# Interface mutations in a minibinder against CutC from Histophilus somni

The binder covers a surface of helices and adjoining loops on CutC, a PF03932 family protein from Histophilus somni. Exposed tyrosines lie on this surface among glutamines and charged side chains. The binder is a three-helix protein of 77 residues that faces the target with helix 1, helix 2 and the loop that follows.

Target sequence: MDIEICIDNIESALIAQNSGADRLEVCGCLALGGVTPPYSLIKTVLDVCNIPCYVMIRPRSGDFLFNAHEIKMMEQDIHIAKQLGAQGVVIGALTENGEIDLSICHRLISAAEGLGVTFHRAFDLCSDPYHGLEQLIELGCERVLTSGQQRTAFEGRYVLKTLVQQAKGRIKIMAGAGVNPNNALELVKISKVDELHLSAKTFRQSSMKGNSSVTMGNKAEDDYKIWTTDRNQIIAIKKLFQE

Starting binder sequence: GKRRRTPAERAEKRRALNAPFRPLLRAASSEDGRAAIRLYIDNPEDYVDEDSDSEEDQEEDRAYLRSQADELRRALQ

Backbone model:
Amino acid sequence: MDIEICIDNIESALIAQNSGADRLEVCGCLALGGVTPPYSLIKTVLDVCNIPCYVMIRPRSGDFLFNAHEIKMMEQDIHIAKQLGAQGVVIGALTENGEIDLSICHRLISAAEGLGVTFHRAFDLCSDPYHGLEQLIELGCERVLTSGQQRTAFEGRYVLKTLVQQAKGRIKIMAGAGVNPNNALELVKISKVDELHLSAKTFRQSSMKGNSSVTMGNKAEDDYKIWTTDRNQIIAIKKLFQE
Amino acid sequence: GKRRRTPAERAEKRRALNAPFRPLLRAASSEDGRAAIRLYIDNPEDYVDEDSDSEEDQEEDRAYLRSQADELRRALQ
Repeated sequence: MDIEICIDNIESALIAQNSGADRLEVCGCLALGGVTPPYSLIKTVLDVCNIPCYVMIRPRSGDFLFNAHEIKMMEQDIHIAKQLGAQGVVIGALTENGEIDLSICHRLISAAEGLGVTFHRAFDLCSDPYHGLEQLIELGCERVLTSGQQRTAFEGRYVLKTLVQQAKGRIKIMAGAGVNPNNALELVKISKVDELHLSAKTFRQSSMKGNSSVTMGNKAEDDYKIWTTDRNQIIAIKKLFQE
Repeated sequence: GKRRRTPAERAEKRRALNAPFRPLLRAASSEDGRAAIRLYIDNPEDYVDEDSDSEEDQEEDRAYLRSQADELRRALQ
């Protein structure tokens, strides 16, 4: 069972690799669901890690209805990821009617020529996921990251099973959202998904001293926590699938 | 034997089984959706947890799946 870990900092990337992750999804701002990471994070991850790295291509938080400027940014970010030596990219674009935007996706996949392509959880917002899956196969996507259109992959396990049966090995189905050591084995047994995706979040306390009402984000306490990958979750999941 | 699931566990399983059904029903008008419906209704045992659920819970799930399959077949016509 291949395990993809999403990360948004170099400490997490090293923990994930050293704990047995099979692939990294490199993001910025996982607190926002993941956006395109900065150049220096991509470069550093590729310099110090030796497992495959897929780079998130998402110019902002919010919806997946991109304008012409945002599409150009996405194409440029794909070229940067390719130039730096990433193995793949992670994309998703929709129309206002919840359809996969084929025009945008053809442009992005053309820019990603030679790279693997994951279609991300924008798929979970598709109005017709079964037609959408055939569209992703025709586009040449290597995999789709999906929760089965539910809040968590476990809640969506029978949708995931239906998608796996439909896919017939033509595209990999990767389960994501709320995957953890307590549900991973049953999720895979029921759905037969090809891969698992998780952030495996934990945190460490900052050694920065002081207490202030000043905040950089939403809560002052968050400014003293460093969110990282929980190695124990990765190790536990890998053990569940050992022969 | 396997124990019966609690009412809360059974309700959760019913919601999970309903998750593929509603999108499939809406997809009946498309060629790809009709193919997905046929694949789903032809494989009902894949949605019954024979390894973990009691025979009574399994039979309840089969009855529910038969009801879903009947509605999906009507949508194909």

At the start, binder Lys13, Ala16, Leu17 and Pro20 gather around target Tyr158, while binder Pro23, Leu24 and Ala36 lie against target Tyr130. Every target residue named below is numbered above 120, and all lower numbers belong to the binder. Each round mutates the best design so far and is compared with it. All structures and outcomes are computed predictions, and none has been checked by experiment.

## Round 1

Tyr40→Phe/Ser54→Asp/Arg66→Glu leaves predicted affinity about the same. Residue 40, on helix 2, only grazes target Thr162 with or without its hydroxyl, and the other two positions make no lasting contact. The starting design is retained.

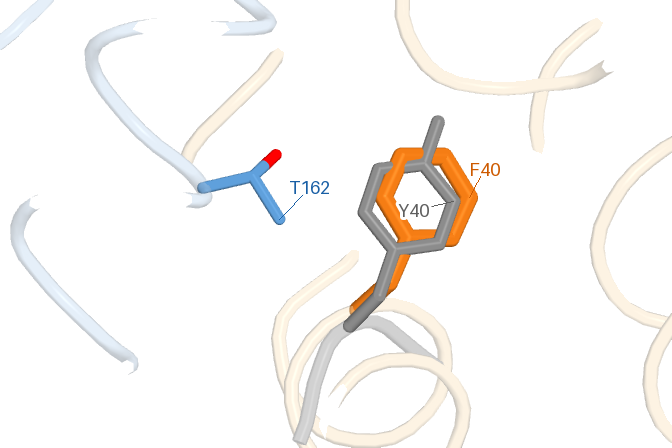
Tyr40→Phe beside target Thr162, with the old side chain in gray, the new one in orange and the target in blue. These views use one predicted model apiece and draw its polar contacts as dashes; the text goes by what most predictions agree on, which may be fewer bonds.

## Round 2

Lys13→Val/Leu39→Thr/Tyr40→Asp is predicted to bind far more weakly and is discarded. Lys13 previously lay against target Tyr158, and Leu39 against Gln165 and Gln166. The variant cannot be placed reliably on the target, so its contacts offer no explanation. Valine, threonine and aspartate all form helices relatively poorly, which may contribute.

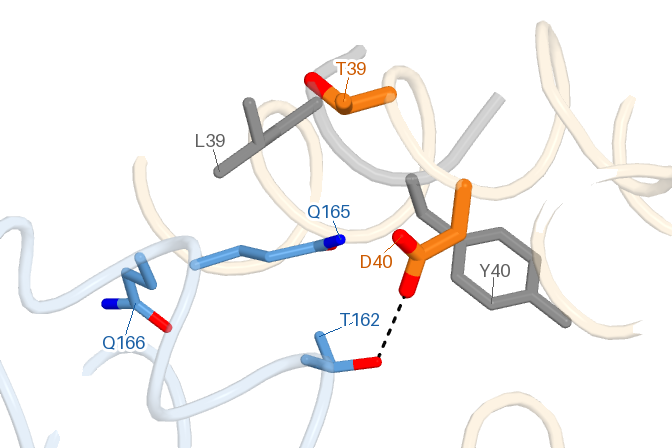
Leu39→Thr/Tyr40→Asp with target Thr162, Gln165 and Gln166.

## Round 3

With Glu12→Asp/Leu24→Lys/Arg26→Tyr, predicted affinity falls sharply. On helix 1, residue 12 loses its salt bridge to target Arg157, and Lys24 gives up the contact that leucine made with Tyr130. Binder Pro23 also leaves Pro129 and Tyr130, although Tyr26 now rests on Ser127 and Ile37 reaches Tyr130. Putting a charge into the nonpolar cover of the tyrosine is a plausible cause, but it is not tested alone. The starting design stays.

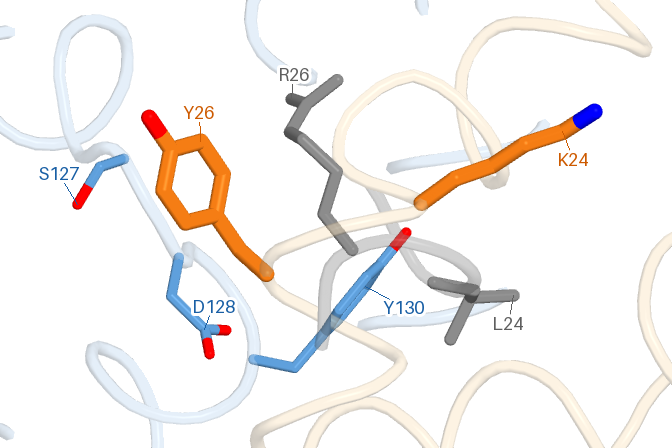
Leu24→Lys/Arg26→Tyr with target Ser127, Asp128 and Tyr130.

## Round 4

Ala19→Ile/Pro20→Met/Leu39→Tyr is predicted to bind more tightly. Ile19 keeps the contact with target Gln150. Met20 stays on Tyr158 but lacks proline's contact with Val159 and its backbone hydrogen bond to Tyr130. On helix 2, Tyr39 leaves Gln166 and adds a hydrogen bond to Gln165, which a leucine side chain cannot make.

Elsewhere, binder Ala27 and Asp32 settle against Tyr130, and Asp49 exchanges an unfavorable approach to Glu186 for a salt bridge with Lys189. The gain may therefore reflect a better overall fit. All three mutations are carried forward.

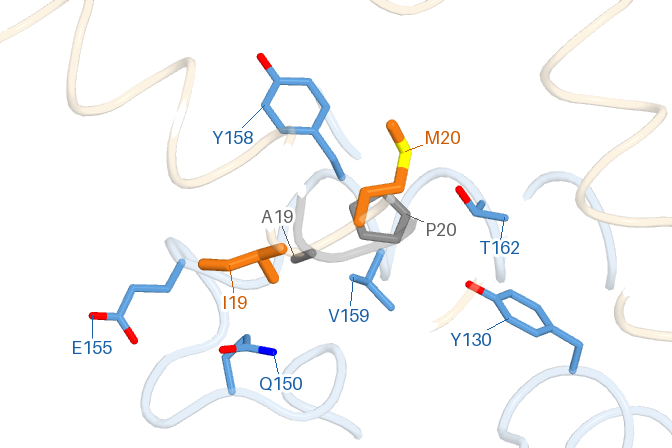
Ala19→Ile/Pro20→Met with target Tyr130, Gln150, Tyr158 and Val159.

## Round 5

Glu12→Ser/Gly33→Arg comes out far behind in the prediction, and neither mutation is kept. No dependable bound arrangement emerges, so any reason is conjecture. Serine cannot reproduce the salt bridge from Glu12 to target Arg157. Gly33, on helix 2, lies just within reach of Tyr130, where an arginine may not fit.

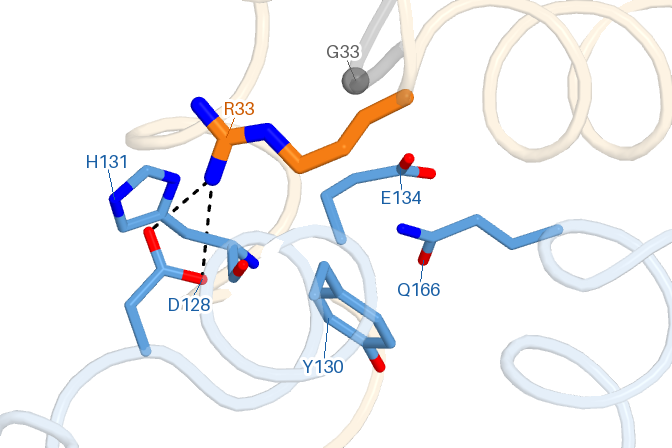
Gly33→Arg near target Tyr130, His131 and Glu134, with the old binder laid onto the new pose.

## Round 6

For Glu12→Asp/Ala27→Ser, predicted binding is stronger. Asp12 holds the salt bridge to target Arg157 despite its shorter reach, so this mutation by itself is unlikely to explain round 3. Ser27 remains against Tyr130 and adds a hydrogen bond to Asp128, as suits a small hydroxyl side chain beside a carboxylate. Binder Arg26 also gains hydrogen bonds to Gln149 and the Ser127 backbone. These polar contacts may account for the gain, and both mutations join the best design so far.

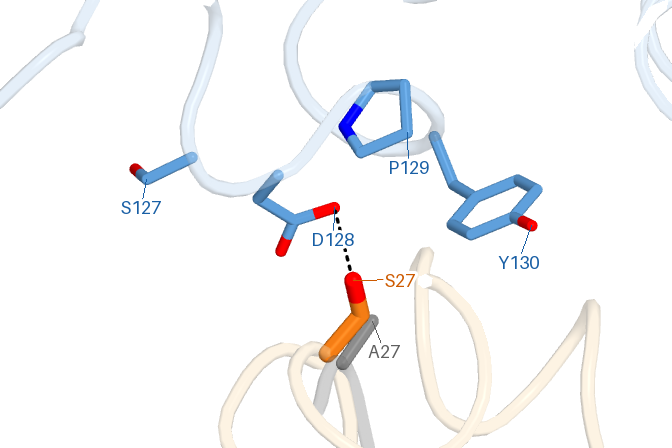
Ala27→Ser with target Ser127, Asp128, Pro129 and Tyr130.

## Round 7

Asp32→Ala/Ser52→Thr comes out level in the prediction and is not adopted. On helix 2, Asp32 touches target Tyr130, His131 and Glu134 and hydrogen-bonds to His131, whereas alanine touches only Tyr130. Relief of the repulsion between Asp32 and Glu134 may offset the lost bond. In the loop, Thr52 only brushes Lys189, to which serine was hydrogen-bonded.

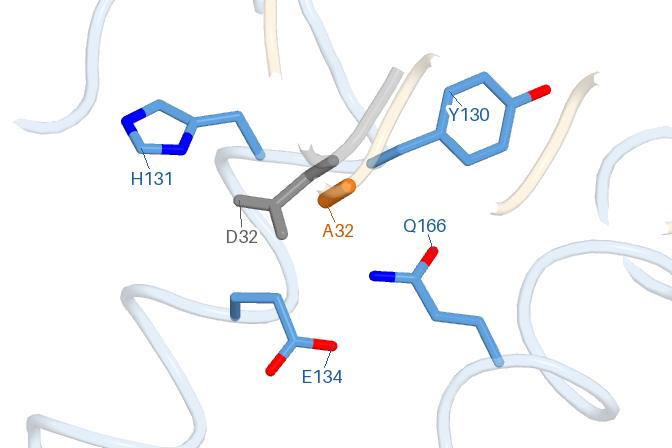
Asp32→Ala with target Tyr130, His131 and Glu134.

## Round 8

Lys13→Arg/Met20→Ala/Asp51→Ser has little effect on predicted affinity. Residues 13 and 20 both stay against target Tyr158, although Arg13 comes near the like charge of Arg157 and Ala20 lacks methionine's reach to Thr162. Ser51 makes a marginal contact with Glu186. A long side chain at position 20 appears dispensable here, and the best design so far is unchanged.

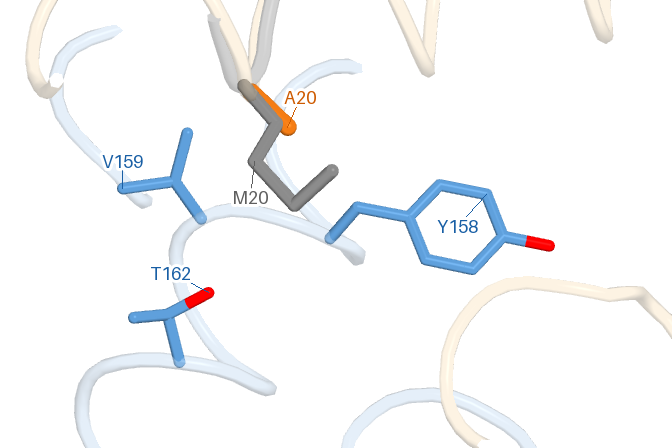
Met20→Ala with target Tyr158, Val159 and Thr162.

## Round 9

With Ser67→Arg/Gln68→His, predicted binding is much as before. Both positions lie on helix 3 and make no sustained contact with the target in either form, which probably explains their tolerance. The mutations are left out.

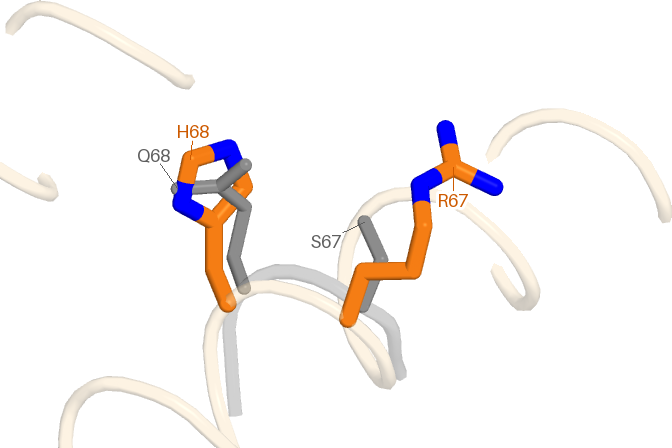
Ser67→Arg/Gln68→His, with no target residue close enough to be drawn.

## Round 10

Arg26→Leu/Ser27→Val is predicted to bind much more weakly and is set aside. Leu26 leaves the interface, giving up arginine's hydrogen bonds to target Ser127 and Gln149. Val27 sits against Asp128 and Tyr130 but has no hydroxyl to offer the carboxylate. Binder Pro23 also loses Pro129 and Tyr130. This polar edge of the site seems poorly suited to a pair of hydrocarbon side chains.

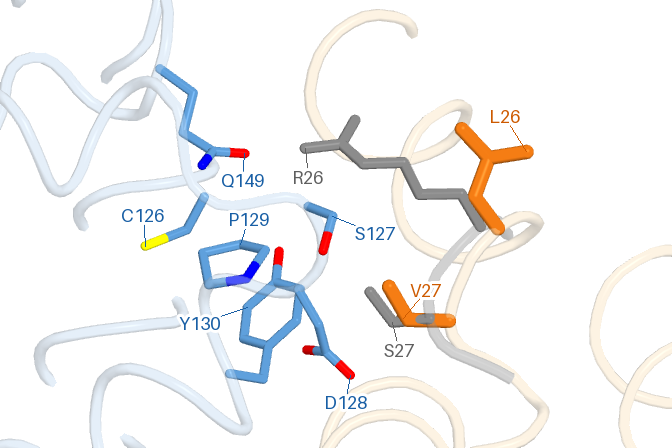
Arg26→Leu/Ser27→Val with target Ser127, Asp128, Tyr130 and Gln149.

## Round 11

Leu24→Val/Asp32→Thr comes out behind in the prediction and is dropped. The shorter Val24 scarcely reaches target Tyr130. Thr32 stays against His131 and Glu134 but loses Tyr130 and the hydrogen bond to His131. The hydrogen bonds from binder Arg26 and Ser27 also disappear. Since position 32 accepted alanine in round 7, the loss of leucine is the likelier cause, although a cost specific to threonine remains possible.

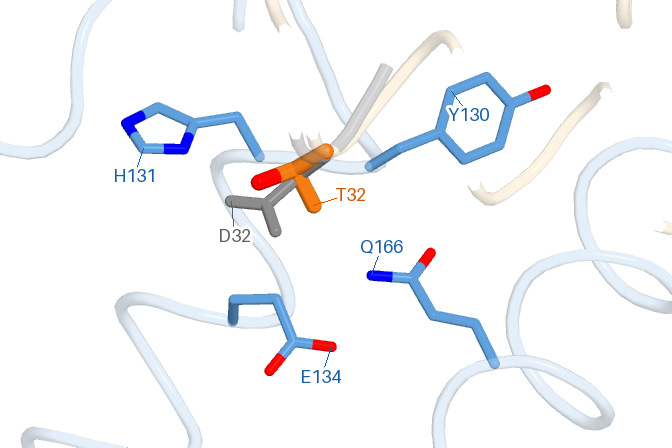
Asp32→Thr with target Tyr130, His131 and Glu134.

## Round 12

Lys13→Arg/Ile19→Ala/Asp32→Ala makes no clear difference to predicted affinity. Arg13 hydrogen-bonds to target Tyr158 where lysine lay against it, and Ala19 still meets Gln150, suggesting that isoleucine's bulk is unnecessary. Ala32 again keeps only Tyr130, while binder Ser30 moves against His131. The round 6 design remains the best so far.

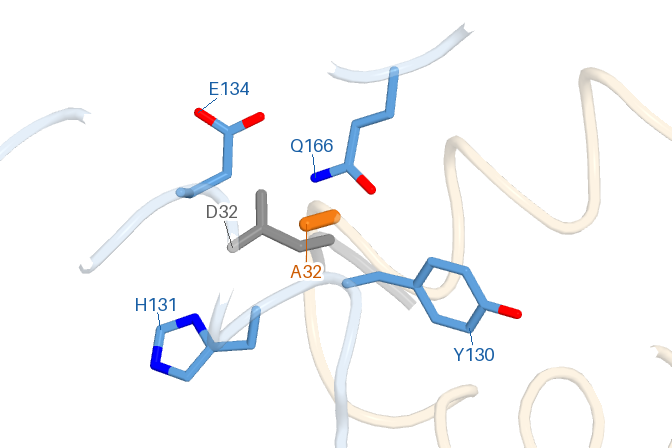
Asp32→Ala beside target Tyr130, His131, Glu134 and Gln166.

## Round 13

For Ser27→Ala/Ser30→Gly/Asp32→His, predicted binding is far weaker, and the variant is not kept. Both serines had hydrogen-bonded to target Asp128, and neither replacement does. His32 touches His131 and Glu134 without aspartate's hydrogen bond, and binder Arg26 loses its bonds to Ser127 and Gln149. Earlier designs accommodated Ala27, so the large drop may reflect removing both hydroxyls together, perhaps compounded by a more flexible loop or the bulk of histidine.

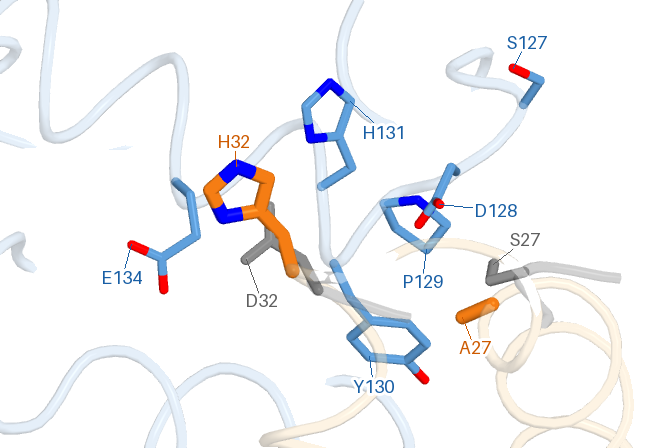
Ser27→Ala/Asp32→His with target Asp128, Tyr130, His131 and Glu134.

## Round 14

With Lys13→Arg/Ile19→Ala/Pro23→Val, predicted affinity rises slightly. On helix 1, Val23 keeps proline's contacts with target Pro129 and Tyr130 and extends to the nonpolar Val159. Arg13 both lies against Tyr158 and hydrogen-bonds to it, and Ala19 stays on Gln150. Binder Ala16 gains a contact with Arg157, while Ser27 loses its bond to Asp128.

The first two mutations were part of the neutral set in round 12, which points to Val23 without isolating it. All three are carried forward.

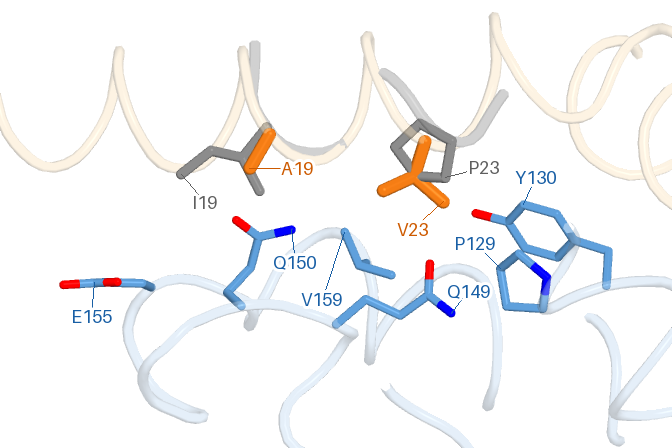
Ile19→Ala/Pro23→Val with target Pro129, Tyr130, Gln150 and Val159.

## Round 15

Met20→Ala/Asp32→Ala/Asp51→Ser is predicted to bind about as tightly as the best design so far, which stays in place. Ala20 keeps target Tyr158 and loses Thr162, Ala32 keeps only Tyr130, and Ser51 loses a faint contact with Lys189. New contacts, including binder Ser30 against His131 and a hydrogen bond from Tyr39 to Gln165, may compensate.

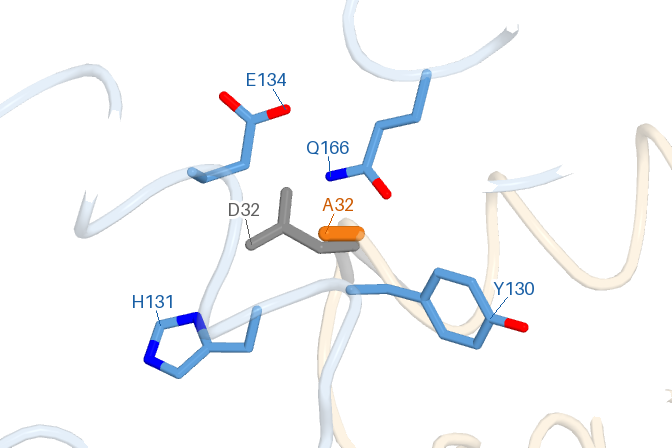
Asp32→Ala near target Tyr130, His131 and Glu134.

## Round 16

Leu24→Trp/Ser27→His sends predicted affinity steeply down and is rejected. Both original residues lie against target Tyr130, but the variant's position is too uncertain for its contacts to be read. The larger rings may crowd the tyrosine and keep helix 1 from seating.

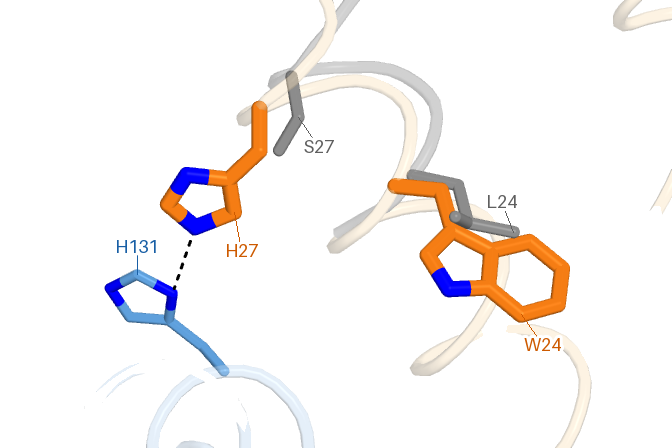
Leu24→Trp/Ser27→His near target His131, with the old binder laid onto the new pose.

## Round 17

Tyr39→Pro/Pro44→Trp comes out roughly even in the prediction and is not carried forward. Pro39 retains only a trace of tyrosine's contact with target Gln165, and loop residue 44 stays out of the interface. Binder Asp46 loses its backbone hydrogen bond to Lys161, and Tyr47 loses Thr162 and Gln165. The contacts do not explain why these losses, and a proline in helix 2, cost so little.

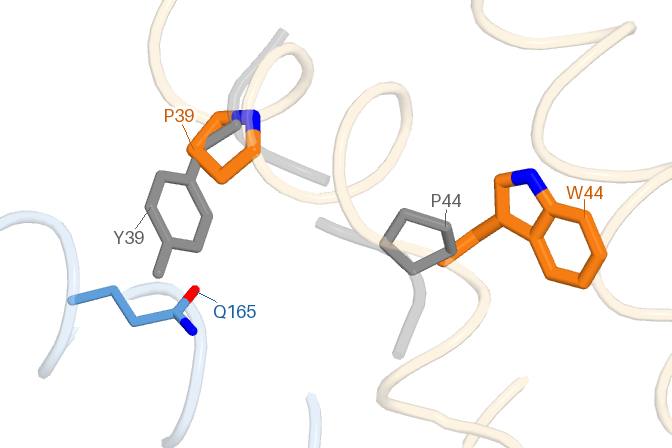
Tyr39→Pro/Pro44→Trp with target Gln165.

## The final design

The best design overall is that of round 14, which is predicted to bind far more tightly than the start. It differs by Glu12→Asp/Lys13→Arg/Pro20→Met/Pro23→Val/Ala27→Ser/Leu39→Tyr, position 19 having returned to alanine. Its interface is modelled with confidence.

Final binder sequence: GKRRRTPAERADRRRALNAMFRVLLRSASSEDGRAAIRYYIDNPEDYVDEDSDSEEDQEEDRAYLRSQADELRRALQ

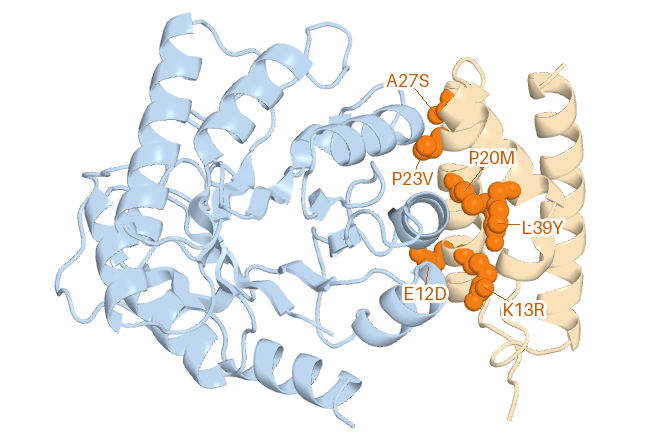
The final complex, with the target in pale blue, the binder in pale orange and the side chains that differ from the start as orange spheres.

## What this target wants from a binder

The predictions favor a helix that closely covers both target tyrosines. Around Tyr130 they favor moderately sized nonpolar side chains, Val23 and Leu24, with small neighbors at 27, 33 and 36. Tyr158 is covered by binder Arg13, Ala16, Leu17 and Met20, with lysine accepted at 13 and alanine at 20.

At the rim, they favor polar partners: an acid at binder position 12 for target Arg157, arginine at 26 for Gln149, and serines at 27 and 30 near Asp128. Position 19 accepts alanine or isoleucine, and position 32 aspartate or alanine. Binder Tyr39 and the following loop extend the interface to target Lys161, Gln165 and Lys189, although several of these contacts can be lost at little predicted cost. The positions tried on helix 3 appear to matter little.

The predictions argue against charging, shortening or greatly enlarging Leu24, placing bulky residues at 27 or 33, and stripping the hydrogen-bonding groups that face target Ser127, Asp128 and Gln149. Each of these cautions is inferred from mutations made in combination.